Target, a GYD domain-containing protein from Chloroflexota: MMATYLVLVKMTGGGAGVDSEPMKDAIAGGAPKSRKLIEQHGGKLIEIYLTMGQFDGAAIVEFPDDLSCTQAMLAWSEFGVHTETLRAYPEEEWGAIAAGI

Starting binder, a nanobody: QVQLQESGGGLVQPGGSLRLSCAASGRTLSRYAASWFRQAPGKEREFVAVAGRLSDFTFYADSVQGRFTVSRDDAKNTVYLQMNSLKPEDTAVYYCAIGNLSWGNPKVKYWGQGTQVTVSA

Backbone model:
Amino acid sequence: MMATYLVLVKMTGGGAGVDSEPMKDAIAGGAPKSRKLIEQHGGKLIEIYLTMGQFDGAAIVEFPDDLSCTQAMLAWSEFGVHTETLRAYPEEEWGAIAAGI
Amino acid sequence: QVQLQESGGGLVQPGGSLRLSCAASGRTLSRYAASWFRQAPGKEREFVAVAGRLSDFTFYADSVQGRFTVSRDDAKNTVYLQMNSLKPEDTAVYYCAIGNLSWGNPKVKYWGQGTQVTVSA
């Protein structure tokens, strides 16, 4: 059974000055490379988004355990991103959570 | 100032193999992702392959997937491209490059000088 994570992404690269190049790179093919990296670590990329605000992207991913997710997120940082990873529970899992309160 | 020098290019028959090498000056390779690009006459330079510096991440253009393998030896400050099952359409000048990744895409900081690969009967 795979665990679900919500990953909030912020670009850390950019060099001197502000430009749109990292966003263009995300649009121009970043998702396939991110998908491959996630799959290399035993995960599955469910959805990925460009976002507006304090984060530049968000992804819904699945991994078999926290260790594999951690390894993938650290490897993903090489892509010029910083991530904040939240263990997430899809709505179909909420009944079990509620039963144990 | 970083210098990259490719070697190993040449003339090869279709179906043959070549191994390109790219030596970086100093001990700079370990700081960067390494990639290969190629440019055929009259065409734009195109991405071939990339190897990440921190992980085992590699990624290949569709046209070379399964035939080419990129690798790096940071102790020797060298990156390699093993090219198997070569086709006439692989004919190009091949460039190594180093730089950072942006969403896995190479952002080239330094280019090599290039080495010619020609595949013809």

The site is mostly helical, taking in target residues between Pro22 and His41 and from Leu74 to Phe79, with Met11, Ile48 and Val81 on strands and some glycine-rich loop nearby. The nanobody meets it with its CDR2 and CDR3 loops. Numbering runs sequentially along each chain, without an antibody scheme.

Every structure and effect on binding here comes from computation, not experiment. Each candidate makes one substitution in the baseline, the best binder so far.

## Candidate 1: position 102

Q: In CDR3, Ser102 hydrogen-bonds to target Asp25 and rests against it. Is binding predicted to improve with arginine in place of Ser102?

A: No, it is predicted to worsen, and the model cannot place the variant with confidence. Arginine could pair with aspartate, but is probably too long to replace serine's close-range bond.

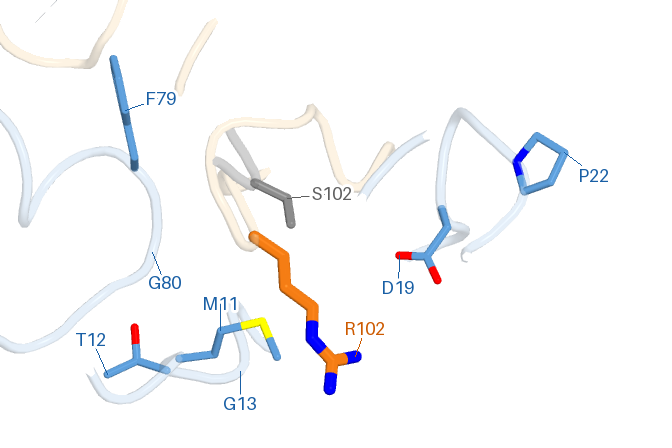
Arginine in place of Ser102 near target Met11, Pro22 and Phe79, with the old side chain gray, the new one orange and target residues blue. These views use one predicted model apiece and draw its polar contacts as dashes; some don't hold up in repeat predictions, and the text doesn't count them.

## Candidate 2: position 101

Q: Leu101, also in CDR3, lies against target Glu78 and Phe79. Does arginine in place of Leu101 raise, lower or preserve predicted binding?

A: It lowers it sharply, leaving no reliable pose. Any attraction to Glu78 apparently cannot make up for losing leucine's fit against Phe79.

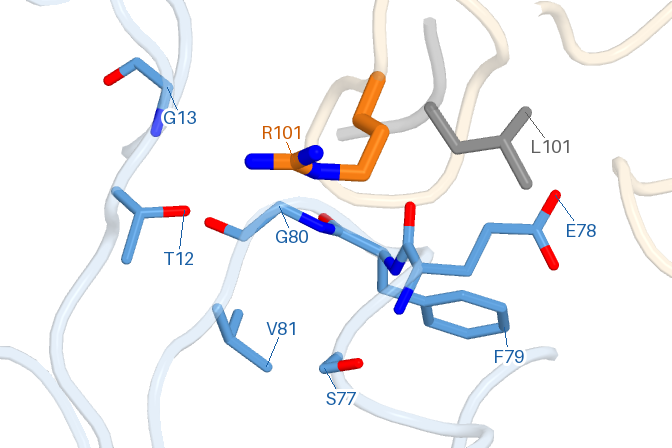
Arginine in place of Leu101, overlaid on the earlier design's pose, near target Glu78 and Phe79.

## Candidate 3: position 103

Q: Trp103 in CDR3 nestles among target Val9, Met11, Asp25, Ala26, Gly30, Trp76 and Val81, its backbone hydrogen-bonded to that of Phe79. Phenylalanine in place of Trp103 makes a better predicted binder: agree or disagree?

A: Disagree; it fares far worse, and its placement is uncertain. The smaller ring probably underfills this largely hydrophobic pocket.

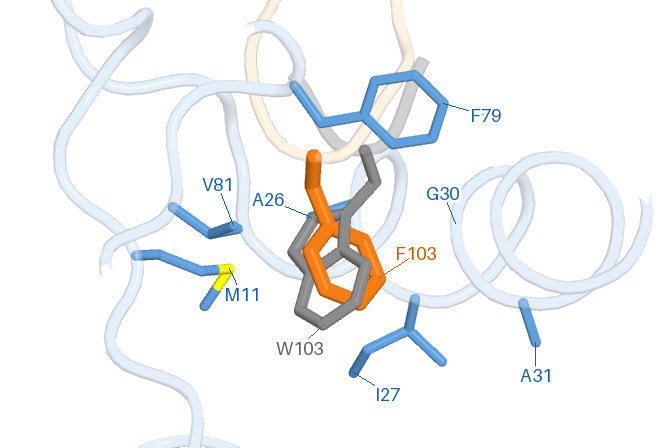
Phenylalanine in place of Trp103, with target Met11, Ala26, Gly30 and Val81.

## Candidate 4: position 101

Q: Is binding expected to improve with methionine in place of Leu101, the residue against target Glu78 and Phe79?

A: No, it is expected to be far worse, and no dependable pose emerges. Methionine is hydrophobic and similar in size, but unbranched and flexible, which suggests that shape matters here.

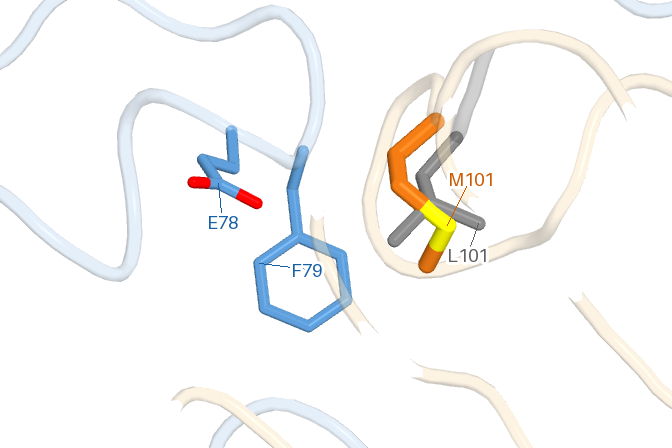
Methionine in place of Leu101, beside target Glu78 and Phe79.

## Candidate 5: position 57

Q: In CDR2, Phe57 sits against target Leu37 and Phe79. Does leucine in place of Phe57 raise, lower or preserve modelled binding?

A: It lowers it greatly, and the complex becomes uncertain. Leucine likely covers this hydrophobic patch less well than a flat ring does.

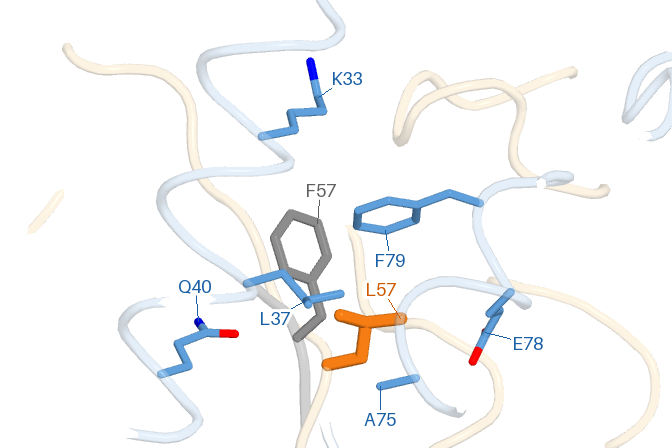
Leucine in place of Phe57, near target Lys33, Leu37 and Phe79.

## Candidate 6: position 101

Q: Aspartate in place of Leu101, next to target Glu78 and Phe79, improves predicted binding: agree or disagree?

A: Disagree; the prediction is far worse, with no trustworthy pose. Aspartate gives up hydrophobic contact and may also repel Glu78.

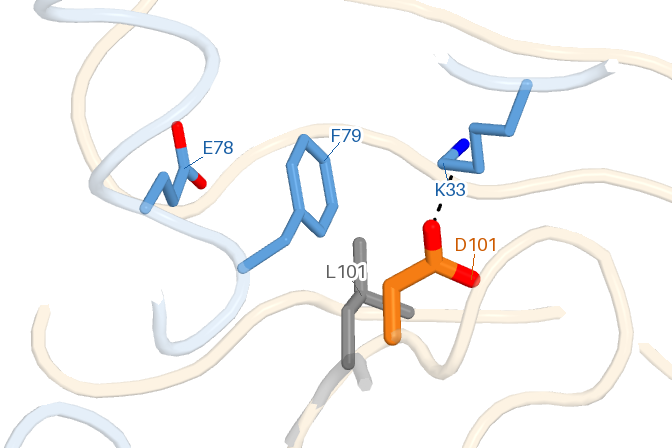
Aspartate in place of Leu101, with target Lys33, Glu78 and Phe79.

## Candidate 7: position 101

Q: Does the model favor valine in place of Leu101 for the contact with target Glu78 and Phe79?

A: No, predicted binding is far worse and the pose is unresolved. Valine is shorter and branches closer to the backbone, so it may not reach the surface leucine covers.

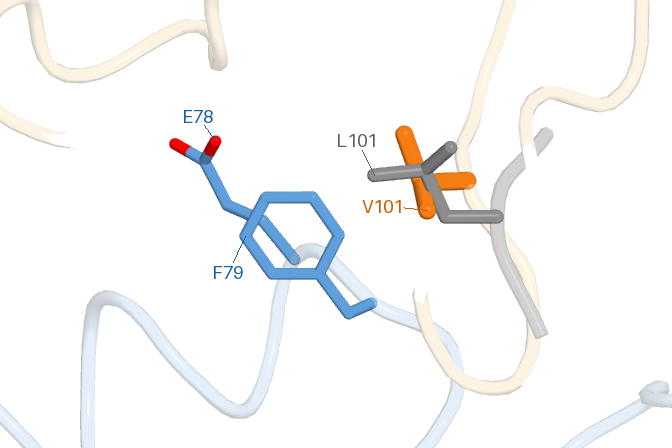
Valine in place of Leu101, beside target Glu78 and Phe79.

## Candidate 8: position 52

Q: Gly52 in CDR2 only grazes target Glu78. Does alanine in place of Gly52 raise, lower or preserve predicted binding?

A: It raises it, and Ala52 joins the baseline. Alanine still only grazes Glu78, while binder Asn105 stops packing against target Lys33, so the contacts do not explain the gain. The added methyl group may steady the loop.

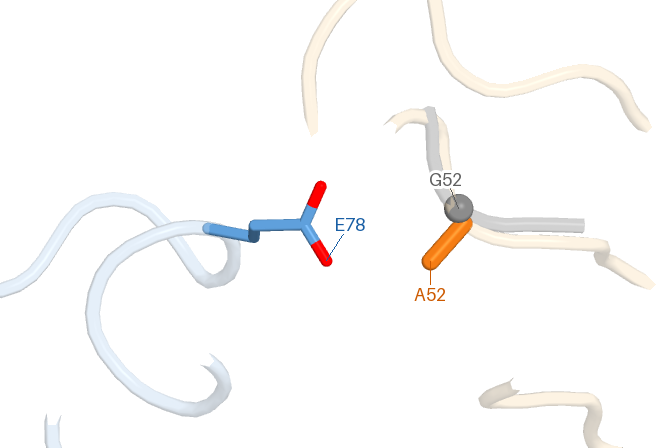
Alanine in place of Gly52, near target Glu78.

## Candidate 9: position 107

Q: In the current baseline, Lys107 of CDR3 forms salt bridges with target Glu21 and Asp25 and leans on Asp25. Valine in place of Lys107 gives a better predicted binder: agree or disagree?

A: Disagree; it comes out worse. Valine just brushes target Gly17, and binder Ser102 and Trp103 also lose their contacts with Asp25. Lysine's charge seems to hold the loop against this acidic patch.

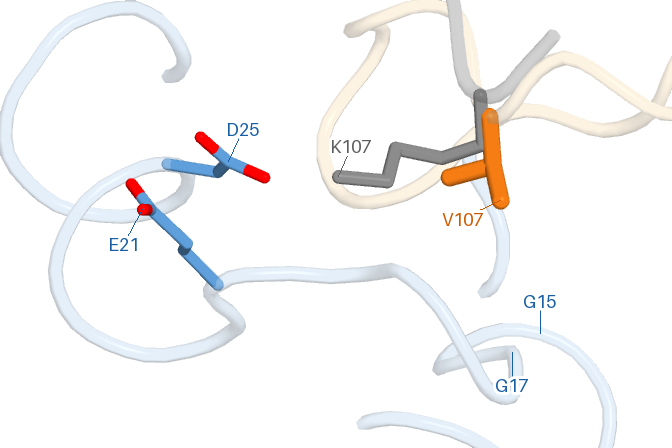
Valine in place of Lys107, with target Gly17, Glu21 and Asp25.

## Candidate 10: position 57

Q: Phe57 now touches target Lys33, Lys36, Leu37 and Phe79. Is binding predicted to improve with isoleucine in place of Phe57?

A: No, it is predicted to be far worse, with no convincing pose. As with leucine, a branched aliphatic chain seems a poor stand-in for the ring.

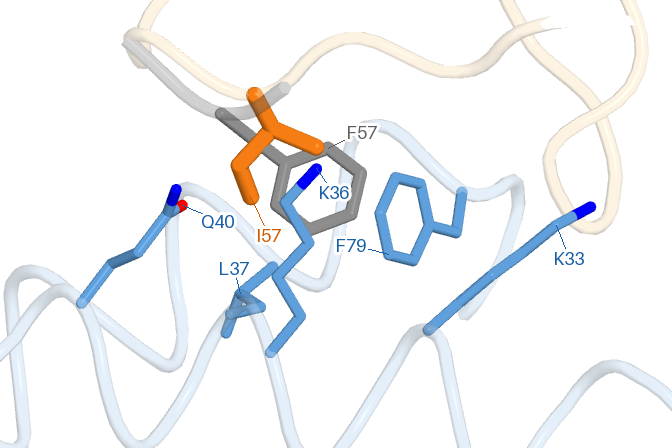
Isoleucine in place of Phe57, among target Lys33, Lys36, Leu37 and Phe79.

## Candidate 11: position 59

Q: Phe59 in CDR2 rests on target Pro32, Lys33 and Lys36. Does tryptophan in place of Phe59 raise, lower or preserve computed binding?

A: It raises it greatly, and Trp59 enters the baseline. It touches the same residues, but its larger ring probably covers the proline and the lysines' hydrocarbon stems more fully. Binder Thr58 gains a hydrogen bond to target Lys36, while binder Ser55 loses its hydrogen bonds to target Glu78 and binder Trp103 loses contact with target Val9.

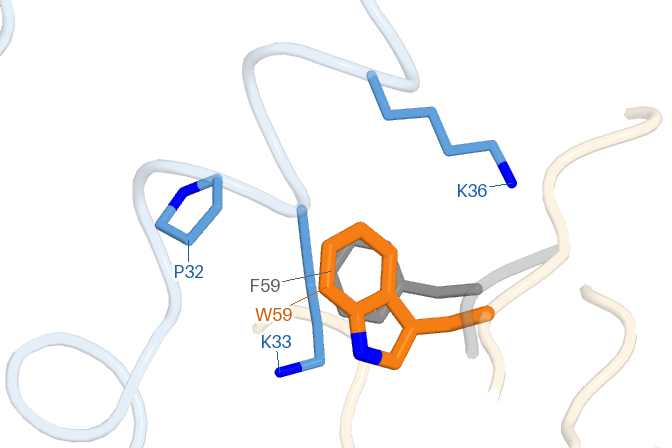
Tryptophan in place of Phe59, against target Pro32, Lys33 and Lys36.

## Candidate 12: position 55

Q: Ser55 in CDR2 now makes only glancing contact with target Leu37, His41, Ala75 and Glu78. Arginine in place of Ser55 improves predicted binding: agree or disagree?

A: Disagree; it does far worse and cannot be placed reliably. Light contact need not mean spare room, and arginine may crowd the neighboring helices.

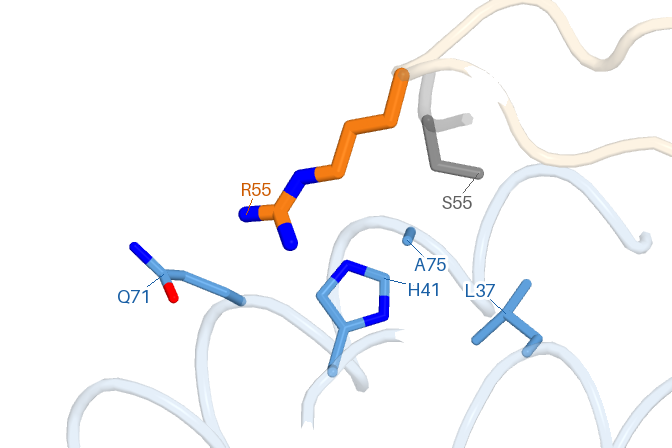
Arginine in place of Ser55, overlaid on the earlier design's pose, near target Leu37, His41 and Ala75.

## Candidate 13: position 57

Q: Phe57 still contacts target Lys33, Lys36, Leu37 and Phe79. With Trp59 in the baseline, is binding expected to improve with isoleucine in place of Phe57?

A: No, it is again expected to be far worse, and the pose is doubtful. The larger ring nearby apparently cannot compensate for losing this one.

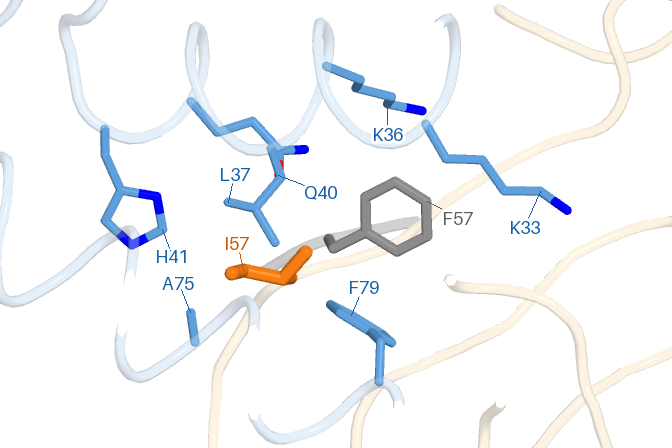
Isoleucine in place of Phe57, with target Lys33, Lys36, Leu37, Gln40 and Phe79.

## Candidate 14: position 59

Q: Trp59 covers target Pro32, Lys33 and Lys36. Does leucine in place of Trp59 raise, lower or preserve predicted binding?

A: It lowers it steeply, and the model settles on no clear pose. Together with tryptophan's advantage over phenylalanine, this suggests that the position needs a broad aromatic face.

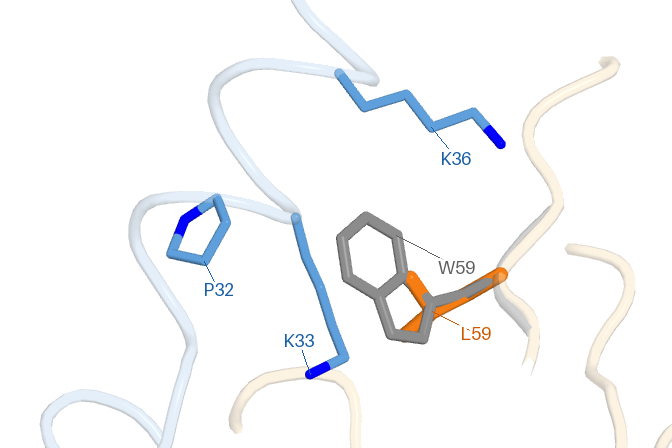
Leucine in place of Trp59, overlaid on the earlier design's pose, beside target Pro32, Lys33 and Lys36.

## Candidate 15: position 57

Q: Tryptophan in place of Phe57, against target Lys33, Lys36, Leu37 and Phe79, makes a better predicted binder: agree or disagree?

A: Agree, it is predicted to bind better, and Trp57 joins the baseline. It keeps those contacts, reaches target Gln40 and hydrogen-bonds to the backbone of Lys33. The wider ring and its NH donor, which phenylalanine lacks, plausibly account for the gain.

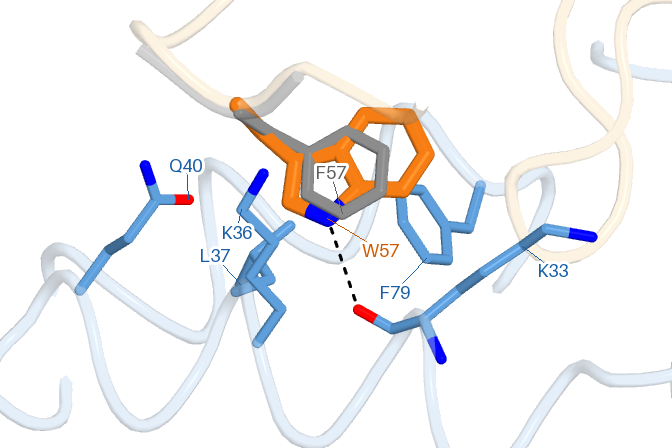
Tryptophan in place of Phe57, among target Lys33, Lys36, Leu37, Gln40 and Phe79.

## Candidate 16: position 101

Q: Leu101 still lies against target Glu78 and Phe79. Is binding predicted to improve with tryptophan in place of Leu101?

A: No, the prediction is far worse, with no credible pose. The bulky ring probably does not fit the space leucine occupies.

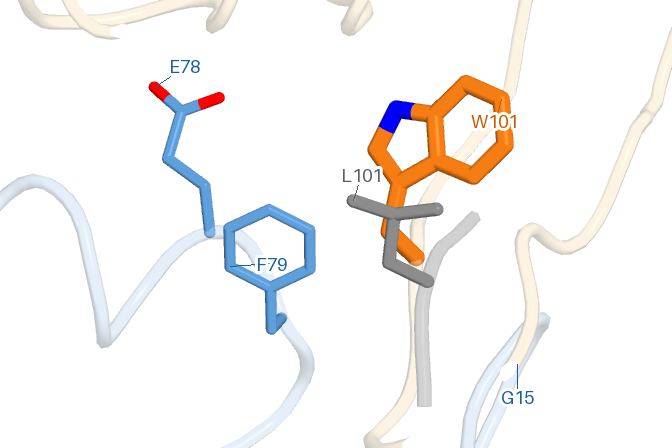
Tryptophan in place of Leu101, near target Gly15, Glu78 and Phe79.

## Candidate 17: position 101

Q: Does alanine in place of Leu101, facing target Glu78 and Phe79, raise, lower or preserve modelled binding?

A: It lowers it heavily, leaving the placement in doubt. Alanine likely leaves a gap. With smaller, larger, charged and unbranched replacements all faring badly, leucine's particular shape appears to be what counts.

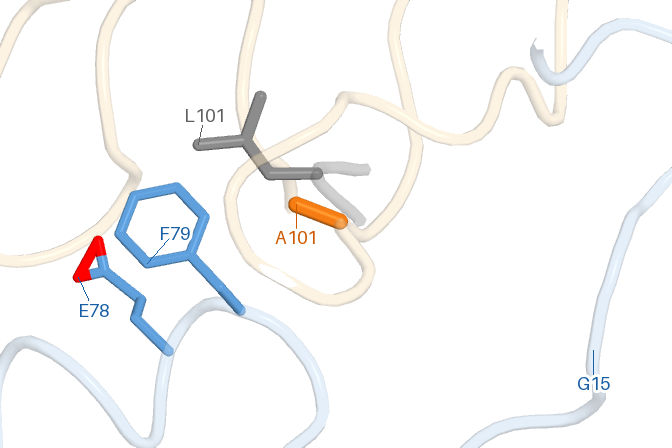
Alanine in place of Leu101, near target Gly15, Glu78 and Phe79.

## Candidate 18: position 104

Q: Gly104 in CDR3 lightly touches target Lys33 and Phe79. Serine in place of Gly104 improves predicted binding: agree or disagree?

A: Disagree; it comes out worse. Serine meets target Asp25 and makes a backbone hydrogen bond to Lys33. Binder Trp103 gains a backbone bond to Lys33 and packing against Lys33 and Phe79, but loses its backbone pairing with Phe79, and binder Ser102 lets go of Asp25. Glycine may permit a loop shape whose contacts are worth more than these new ones.

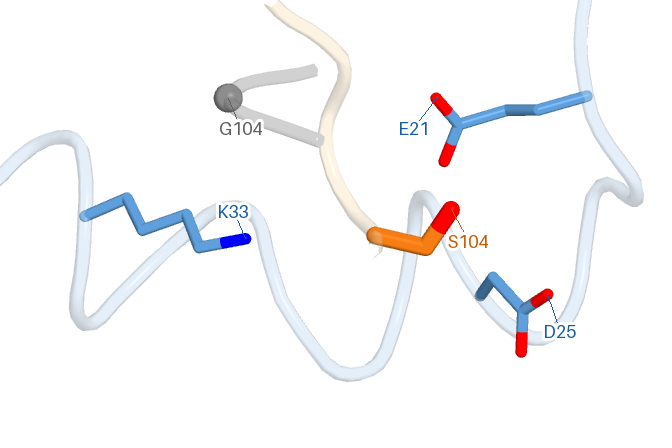
Serine in place of Gly104, with the old binder overlaid on the new pose, near target Glu21, Asp25 and Lys33.

## What this target wants

The best design carries Ala52, Trp57 and Trp59. It is predicted to bind far better than the starting nanobody, with a confidently modelled interface.

Its sequence: QVQLQESGGGLVQPGGSLRLSCAASGRTLSRYAASWFRQAPGKEREFVAVAARLSDWTWYADSVQGRFTVSRDDAKNTVYLQMNSLKPEDTAVYYCAIGNLSWGNPKVKYWGQGTQVTVSA

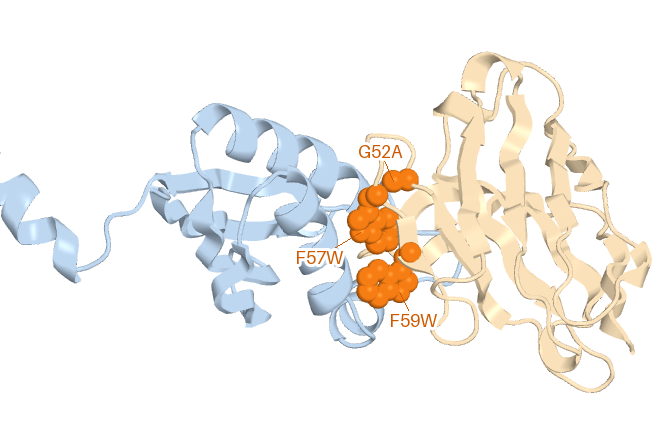
The whole final complex, with the target pale blue, the binder pale orange and the side chains that differ from the start as orange spheres.

In CDR2, the predictions favor large aromatic rings: Trp57 over target Lys33, Lys36, Leu37, Gln40 and Phe79, and Trp59 over target Pro32, Lys33 and Lys36. Between them, binder Thr58 hydrogen-bonds to target Lys36, while the backbones of binder Arg53 and Leu54 bond to target Glu78. Alanine is preferred to glycine at binder position 52, for reasons the contacts leave open.

In CDR3, they favor keeping the starting residues. Trp103 fills the pocket lined by target Met11, Ala26, Trp76 and Val81, and Leu101 fits against target Glu78 and Phe79. The binder's small, polar Ser102 and positively charged Lys107 hold target Asp25, with Gly104 probably allowing the loop its shape.

The predictions argue against branched aliphatic side chains at binder positions 57 and 59, a smaller ring at 103, arginine at 55 or 102, valine at 107, serine at 104, and every replacement tried for Leu101.